# Editing an antibody Fv against a phage tail protein

A tyrosine on a β-strand, with aliphatic residues and an acidic loop nearby, marked the site studied on this phage tail protein from Enterobacterales. The binder was an antibody Fv. Every structure and binding outcome described here was predicted by computation, and none was measured.

Target: MSRIVLTIDQIRSLASFAEGEGQPAYIITHGTVPAFEADDGSVTPEYTGLIVYSESEQGGVLELADQ

Starting design: VH: QVQLVQSGAEVKKPGSSVKVSCKASGYGATKREIHWVRQAPGQGLEWMGWILIFKNLLQYNEKFKGRVTITADKSTSTAYMELSSLRSEDTAVYYCARADDGSLYWGQGTTVTVSS VL: DIQMTQSPSSLSASVGDRVTITCKASQNIDDELAWYQQKPGKAPKSLISSASTLQSGVPSRFSGSGSGTDFTLTISSLQPEDFATYFCQQYFSKTPTFGQGTKVEIK

Here is the predicted structure of the unmutated complex.
């Protein structure tokens, strides 16, 4: 597995996400989250980079952006 | 135990598109990556990308960027790979494969022939 | 991309022979390497994951070793059903890549 270098802000985001979801384990990988239009008409653009998720059907996907 | 069943063989003209399906069945079938790998006649294996159906997450091989689109239908646990602007070099067997602990477990393959 | 180079490209051997196939990565991949067997007209079949972990149902005459950049698949006593093409694959990077294959033929 390639090294993953995280900024302190990325670590904080990961910790907040994990605390909020409360799952025992999370996957960090490189991938793409497709663009998505919500019911209220807002659009989340496509993201490619580090992502975090758990095996929970109810859990979300964190875009672990370097900013 | 997860099984992968792919759509049937296709004959296509250059410049057209092909969409191959891969139905995953079994417990947890959508919760592992489904990879797309192709093999031209007498050639090695070439990775095209993966999809994680239950989260709708993707990864593409940059080599195919702009020509390949990987999608899924979560309700039917089916992944799709569409390759556009077909050329004779795209003649190959296209496999879907489920990753499990890094190793791939393969569908039966779909032969795509591109000829005039 | 990480290049995977197999040696030899082909070999001829007799039933009962010890067969060794090597796979070299262009950079460190730790132990994140799989081996596959493919017979003509068939999909590849997983043999080894994590460089050395034998997959369920695979005969014990198959073994894998190595880490870093140099990896080996060994068949301790070749059987008639082992004539096939063998591929290595790295899954260390975000873009998995395969070796070009090694064809094992009966002498």

Binder residues carry the prefix HC (heavy chain) or LC (light chain), and unprefixed residues belong to the target. Numbering is sequential along each chain and follows no antibody scheme.

In the starting model, HC L52, HC F54, HC K55 and HC L57 of CDR-H2 gathered around Y53, while HC L58 formed a backbone-to-backbone hydrogen bond with T32. CDR-H1 and framework residue HC K74 met the acidic loop at E55 and E57, and the light chain touched M1, S2 and H30. Each variant was built on and compared with the best design so far, called the baseline.

## 1. HC Q59T

Threonine replaced HC Q59, a CDR-H2 residue that hydrogen-bonded to H30. The calculation disfavored the variant. The shorter, branched side chain still formed a hydrogen bond, to the H30 backbone, so the contacts did not explain the decline.

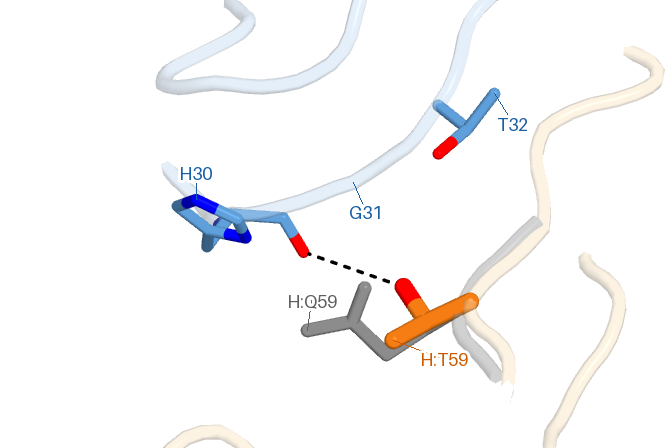
HC Q59T near H30, G31 and T32, with the old side chain in gray, the new one in orange and the target residues in blue. Here and below, any dashes link polar atoms that lie close in one sampled model; the description keeps to bonds found in a majority of the models.

## 2. HC Q59S

The same glutamine, with its hydrogen bond to H30, was changed to serine. This variant was favored and became the baseline. Serine made no persistent target contact, so a hydrogen bond here appeared dispensable. A small, unbranched residue may simply have fitted more easily than glutamine or threonine.

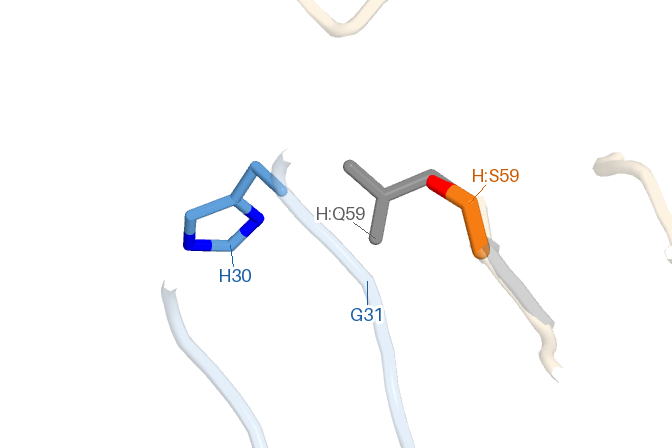
HC Q59S beside target residues H30 and G31.

## 3. HC K31Y + LC F92D + LC K94N

HC K31 in CDR-H1 had hydrogen-bonded to the E55 backbone and rested against E57. In CDR-L3, LC F92 had covered M1 and S2, with a backbone hydrogen bond to S2, and LC K94 had leaned on H30. The combination was strongly disfavored.

HC Y31 hydrogen-bonded to E57 and LC N94 stayed against H30, but LC D92 only grazed M1 and S2. The HC K74 salt bridge to E57 and the LC E32 hydrogen bond to M1 also disappeared. Placing a carboxylate beside a nonpolar methionine was a plausible cost, though it was not isolated.

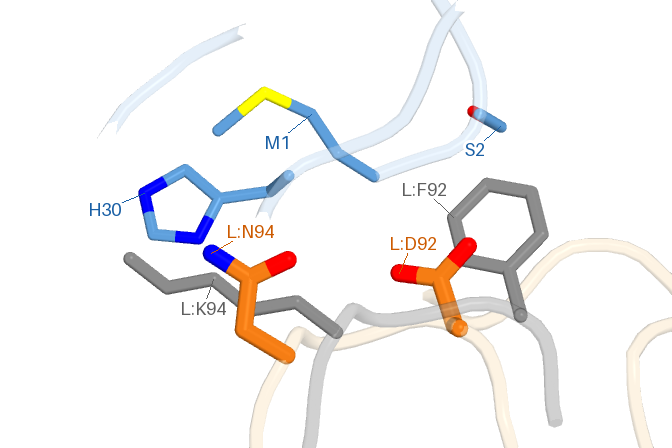
LC F92D + LC K94N with target residues M1, S2 and H30.

## 4. HC L52A + HC F54L

Both edits shrank CDR-H2 residues that touched Y53, and HC F54 had also contacted E55. The calculation disfavored the pair by a wide margin and gave no reliable binding arrangement. Removing so much nonpolar surface probably left the tyrosine poorly enclosed.

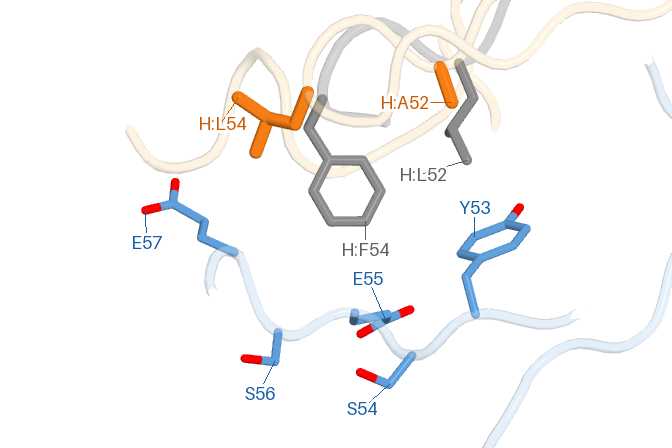
HC L52A + HC F54L with the target segment from Y53 to E57.

## 5. HC L57I + LC K94R

HC L57 had sat on a hydrophobic patch of V33, I51, Y53 and V61, while LC K94 lay against H30. The calculation favored this variant, and both edits entered the baseline.

Isoleucine kept all of the patch except V33, and arginine added a hydrogen bond to H30 while retaining the packing. Either the β-branched shape or the new polar contact could have helped.

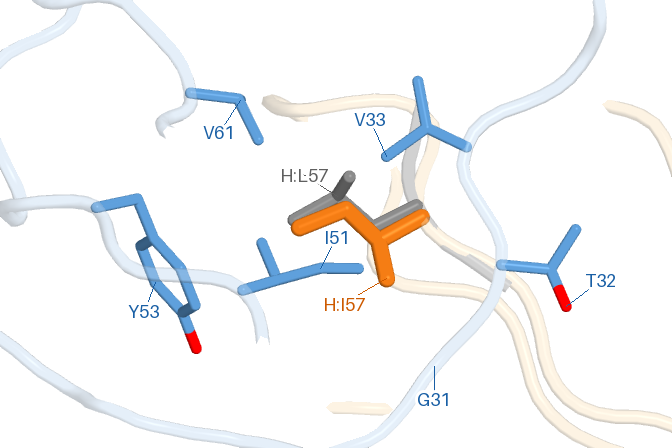
HC L57I among target residues including V33, I51, Y53 and V61.

## 6. HC K55Q + LC R94H

HC K55 had stretched across Y53 and V61 to hydrogen-bond with the backbone of S56 and G59, and LC R94 had bonded to H30. The variant was disfavored.

Glutamine preserved the packing but bonded to the S54 backbone instead, and histidine touched H30 without a hydrogen bond. HC K31 also lost its hold on E55 and E57, and HC F54 traded Y53 for E57. Lysine's long chain and charged tip may have positioned the target loop in a way glutamine could not.

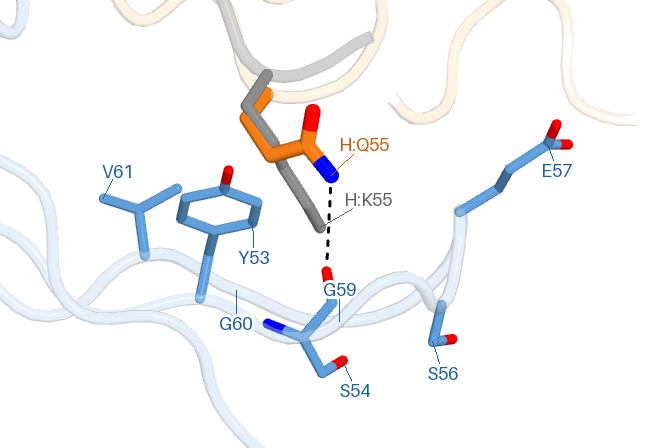
HC K55Q with target residues including Y53, S54, S56, G59 and V61.

## 7. HC I57L

HC I57, in contact with I51, Y53 and V61, was returned to leucine. The calculation disfavored the reversal, even though leucine regained V33. This single edit isolated a preference for isoleucine and suggested that shape mattered more than touching additional residues.

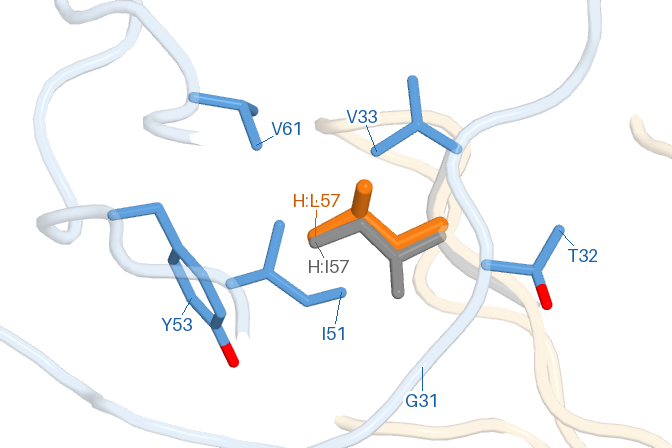
HC I57L facing target residues including V33, I51, Y53 and V61.

## 8. HC K31F + HC I57S

HC K31 had engaged E55 and E57, and HC I57 had covered the hydrophobic patch. Together the edits were heavily disfavored, and the Fv could not be placed with confidence. Serine probably left the patch uncovered, while phenylalanine removed a positive charge beside the acidic loop. Their effects could not be separated.

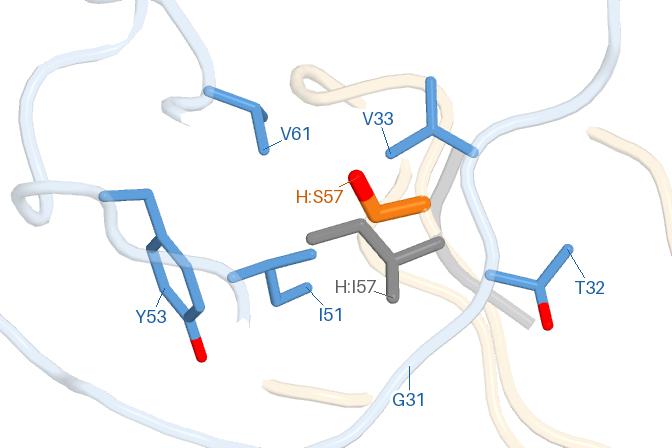
HC I57S with target residues including I51, Y53 and V61.

## 9. HC T30Y + HC K55V

HC T30 in CDR-H1 had only brushed E57, whereas HC K55 had contacted Y53, V61 and the loop backbone. This pairing was disfavored.

Tyrosine gained a hydrogen bond to E57. Valine still touched Y53 and V61 but lost the bonds to S56 and G59, and HC I57 slipped off V61. Nonpolar contact alone seemed an incomplete substitute for the lysine.

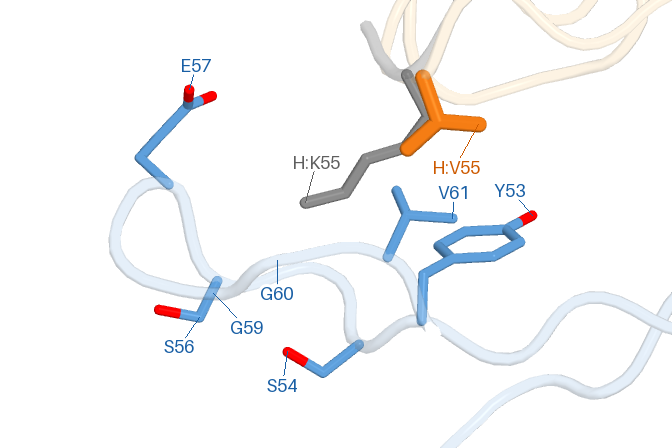
HC K55V near target residues including Y53, S56, G59 and V61.

## 10. HC L58A + LC Y91N

HC L58 had paired its backbone with T32 and laid its side chain on P34, while LC Y91 in CDR-L3 scarcely reached M1. The calculation strongly disfavored the variant.

Alanine kept the backbone bond but lost P34, and asparagine made no lasting contact. These modest changes did not fully explain so large a drop. LC Y91 may have supported the Fv's own loop structure.

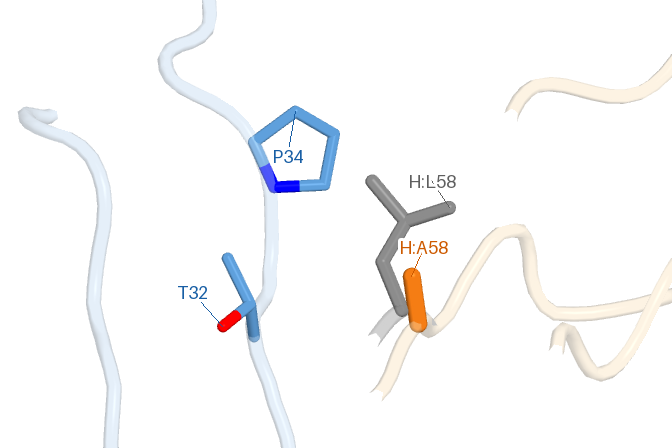
HC L58A beside target residues T32 and P34.

## 11. HC K31H + HC K55L

Both lysines had hydrogen-bonded to the target loop's backbone, HC K31 at E55 and HC K55 at S56 and G59. Replacing them was strongly disfavored, and no dependable complex emerged. The loss of two positive charges near an acidic loop, along with leucine's inability to form side-chain hydrogen bonds, was a likely cause.

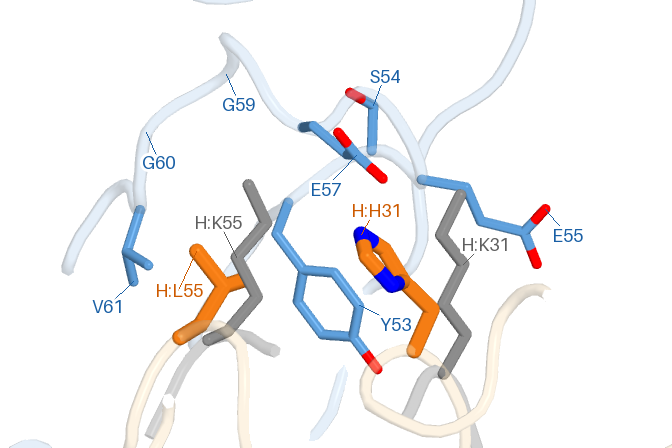
HC K31H + HC K55L with target residues including Y53, E55, E57 and V61.

## 12. HC L52F + HC I57H + LC D30Q

HC L52 had touched Y53, and HC I57 had touched I51, Y53 and V61. LC D30 in CDR-L1 had no stable target partner. The calculation came out far against this variant and left its binding mode uncertain. Two rigid rings, one of them polar, may have fitted poorly around Y53.

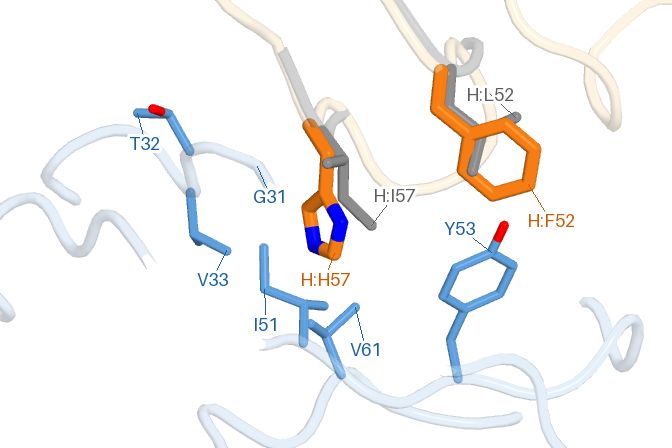
HC L52F + HC I57H, overlaid on the baseline's pose, with target residues including I51, Y53 and V61.

## 13. HC R32K + HC L52I + LC R94N

HC R32 in CDR-H1 had formed a salt bridge with E55, HC L52 had rested on Y53, and LC R94 had bonded to H30. The variant was favored, and all three edits were carried forward.

Isoleucine kept the Y53 contact, and asparagine both touched and hydrogen-bonded to H30. HC K32 made no consistent contact, and HC K31 left E57. The salt bridge was evidently dispensable in this setting, but the contacts did not explain the gain. Asparagine may have held H30 at a lower cost in flexibility than arginine.

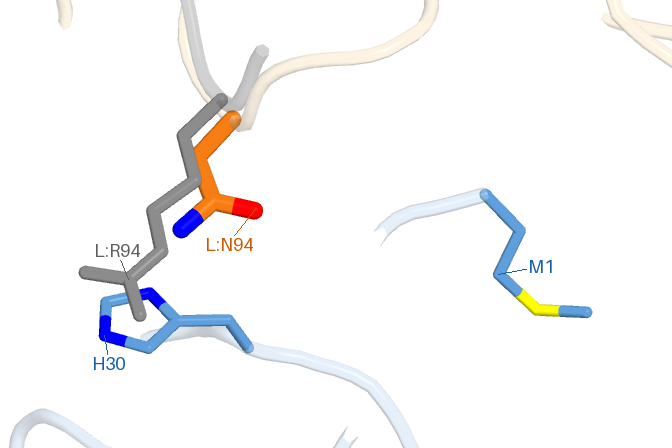
LC R94N with target residues M1 and H30.

## 14. HC F54S + HC I57L

HC F54 had lain against Y53 and E55, and HC I57 against I51, Y53 and V61. The calculation disfavored the result by a large margin.

Leucine kept the same partners, but serine touched only E57. New polar contacts from HC T30 and HC K32 came at the expense of the HC K31 hydrogen bond and the HC K74 salt bridge. Since HC I57L alone had cost less in variant 7, losing the aromatic ring probably added to the penalty.

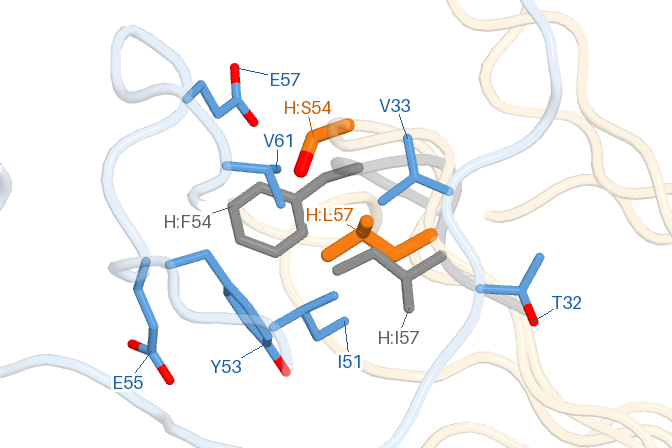
HC F54S + HC I57L with target residues including I51, Y53, E55, E57 and V61.

## 15. HC T30W + HC K55G + LC F92L

HC T30 had no regular contact in this baseline. HC K55 had spanned Y53, V61 and the loop backbone, and LC F92 had covered M1 and S2. The three edits were strongly disfavored.

Tryptophan reached E57, but glycine only skimmed V33 and V61, and leucine held M1 alone. HC K31 gained backbone hydrogen bonds, while HC K74 lost its salt bridge. Removing both the packing and the hydrogen bonds of HC K55 was a likely contributor.

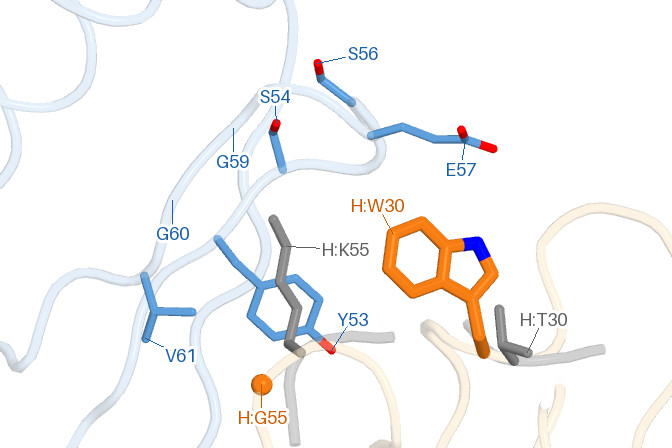
HC T30W + HC K55G with target residues including Y53, S56, E57, G59 and V61.

## 16. HC K31H + LC N94H

HC K31 had hydrogen-bonded to the E55 backbone, and LC N94 to H30. The calculation disfavored the double histidine variant.

HC H31 kept its bond and added packing on E55, but LC H94 lacked the hydrogen bond to H30, as in variant 6, and HC I52 lost Y53. Those losses, or the reduced positive charge at HC position 31, could have been responsible.

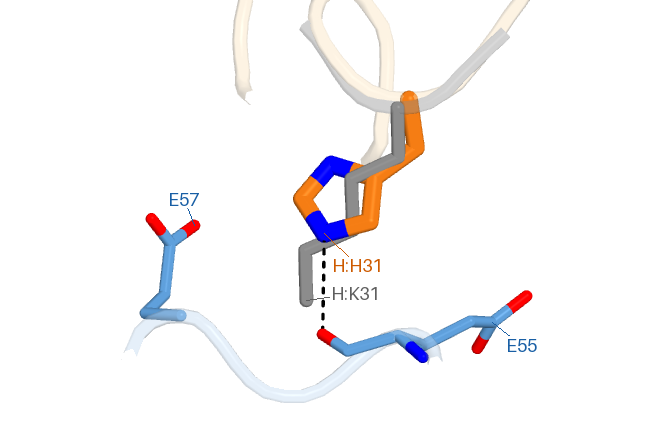
HC K31H beside target residues E55 and E57.

## 17. HC W50Y

Tyrosine replaced HC W50, a CDR-H2 residue in glancing contact with T29, H30 and G31. The edit was disfavored. Tyrosine still brushed T29 and H30, so the contacts offered little explanation. The larger indole may have braced neighboring binder residues.

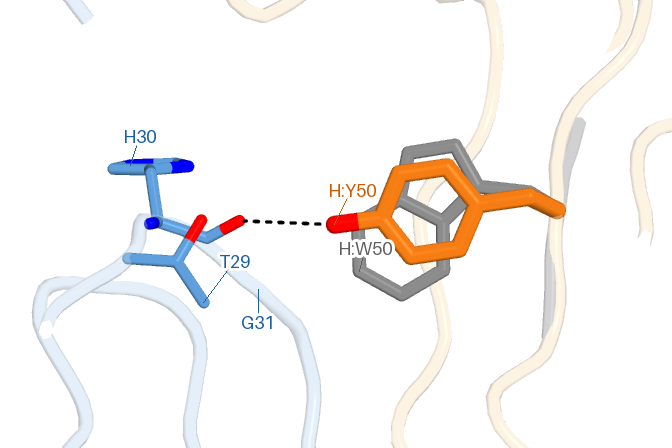
HC W50Y near target residues T29, H30 and G31.

## 18. HC F54I + HC L58D + LC F92Y

HC F54 had contacted Y53 and E55, HC L58 had met T32 and P34, and LC F92 had covered M1 and S2. This variant was heavily disfavored, with no trustworthy placement on the target. Losing the ring beside Y53 and introducing a charge beside P34 were both plausible causes, though neither was tested alone.

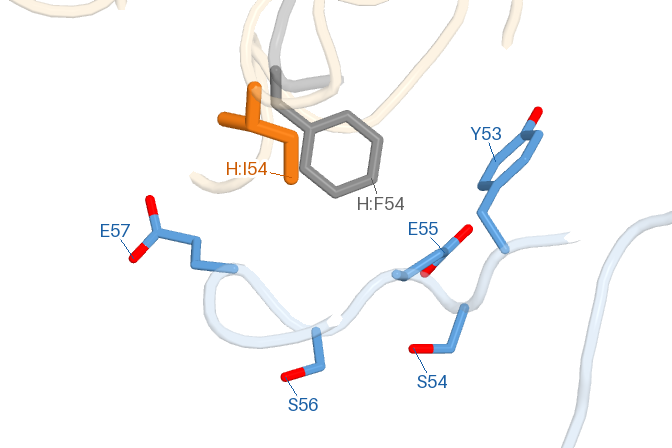
HC F54I with the target segment from Y53 to E57.

## The final design and the target's preferences

Variant 13 was the best overall, differing from the start by HC R32K + HC L52I + HC L57I + HC Q59S + LC K94N. The calculation strongly favored it over the starting design, although confidence in its predicted interface was moderate.

Final design: VH: QVQLVQSGAEVKKPGSSVKVSCKASGYGATKKEIHWVRQAPGQGLEWMGWIIIFKNILSYNEKFKGRVTITADKSTSTAYMELSSLRSEDTAVYYCARADDGSLYWGQGTTVTVSS VL: DIQMTQSPSSLSASVGDRVTITCKASQNIDDELAWYQQKPGKAPKSLISSASTLQSGVPSRFSGSGSGTDFTLTISSLQPEDFATYFCQQYFSNTPTFGQGTKVEIK

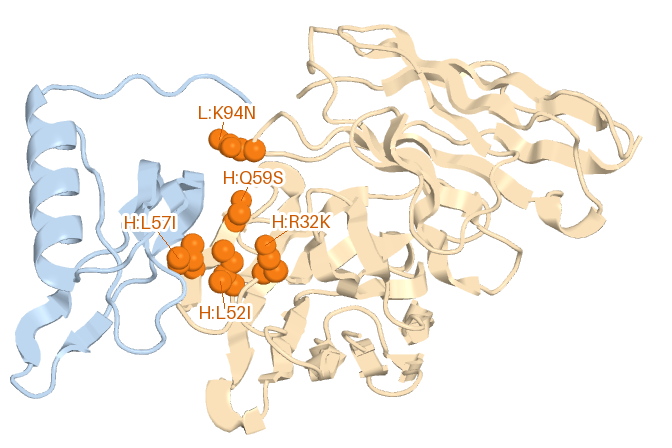
The final complex, with the target in pale blue, the binder in pale orange and the side chains that differ from the start as orange spheres.

The predictions favored a CDR-H2 that enclosed Y53, with a branched aliphatic residue at HC 52, phenylalanine at HC 54, lysine at HC 55 and isoleucine at HC 57. The lysine served twice, packing on Y53 and V61 while bonding to the loop backbone. Alongside, the preferred design had leucine at HC 58 against T32 and P34, tryptophan at HC 50 and a small serine at HC 59. Only the preferences at HC 50, 57 and 59 were isolated by single edits, and the rest were inferred from combinations.

Around this core, the favored model placed lysines near acidic residues: HC K31 at the E55 backbone, and framework HC K65 and HC K74 in salt bridges with E46 and E57, respectively. LC E32 and the aromatic LC F92 held the target's N-terminus, while LC 94 was best served by a side chain that hydrogen-bonded to H30, as asparagine or arginine could.

The predictions argued against shrinking the nonpolar residues around Y53 or making them polar, replacing HC K31 or HC K55, and putting aspartate against M1 or P34. New contacts with E57 did not compensate for such changes.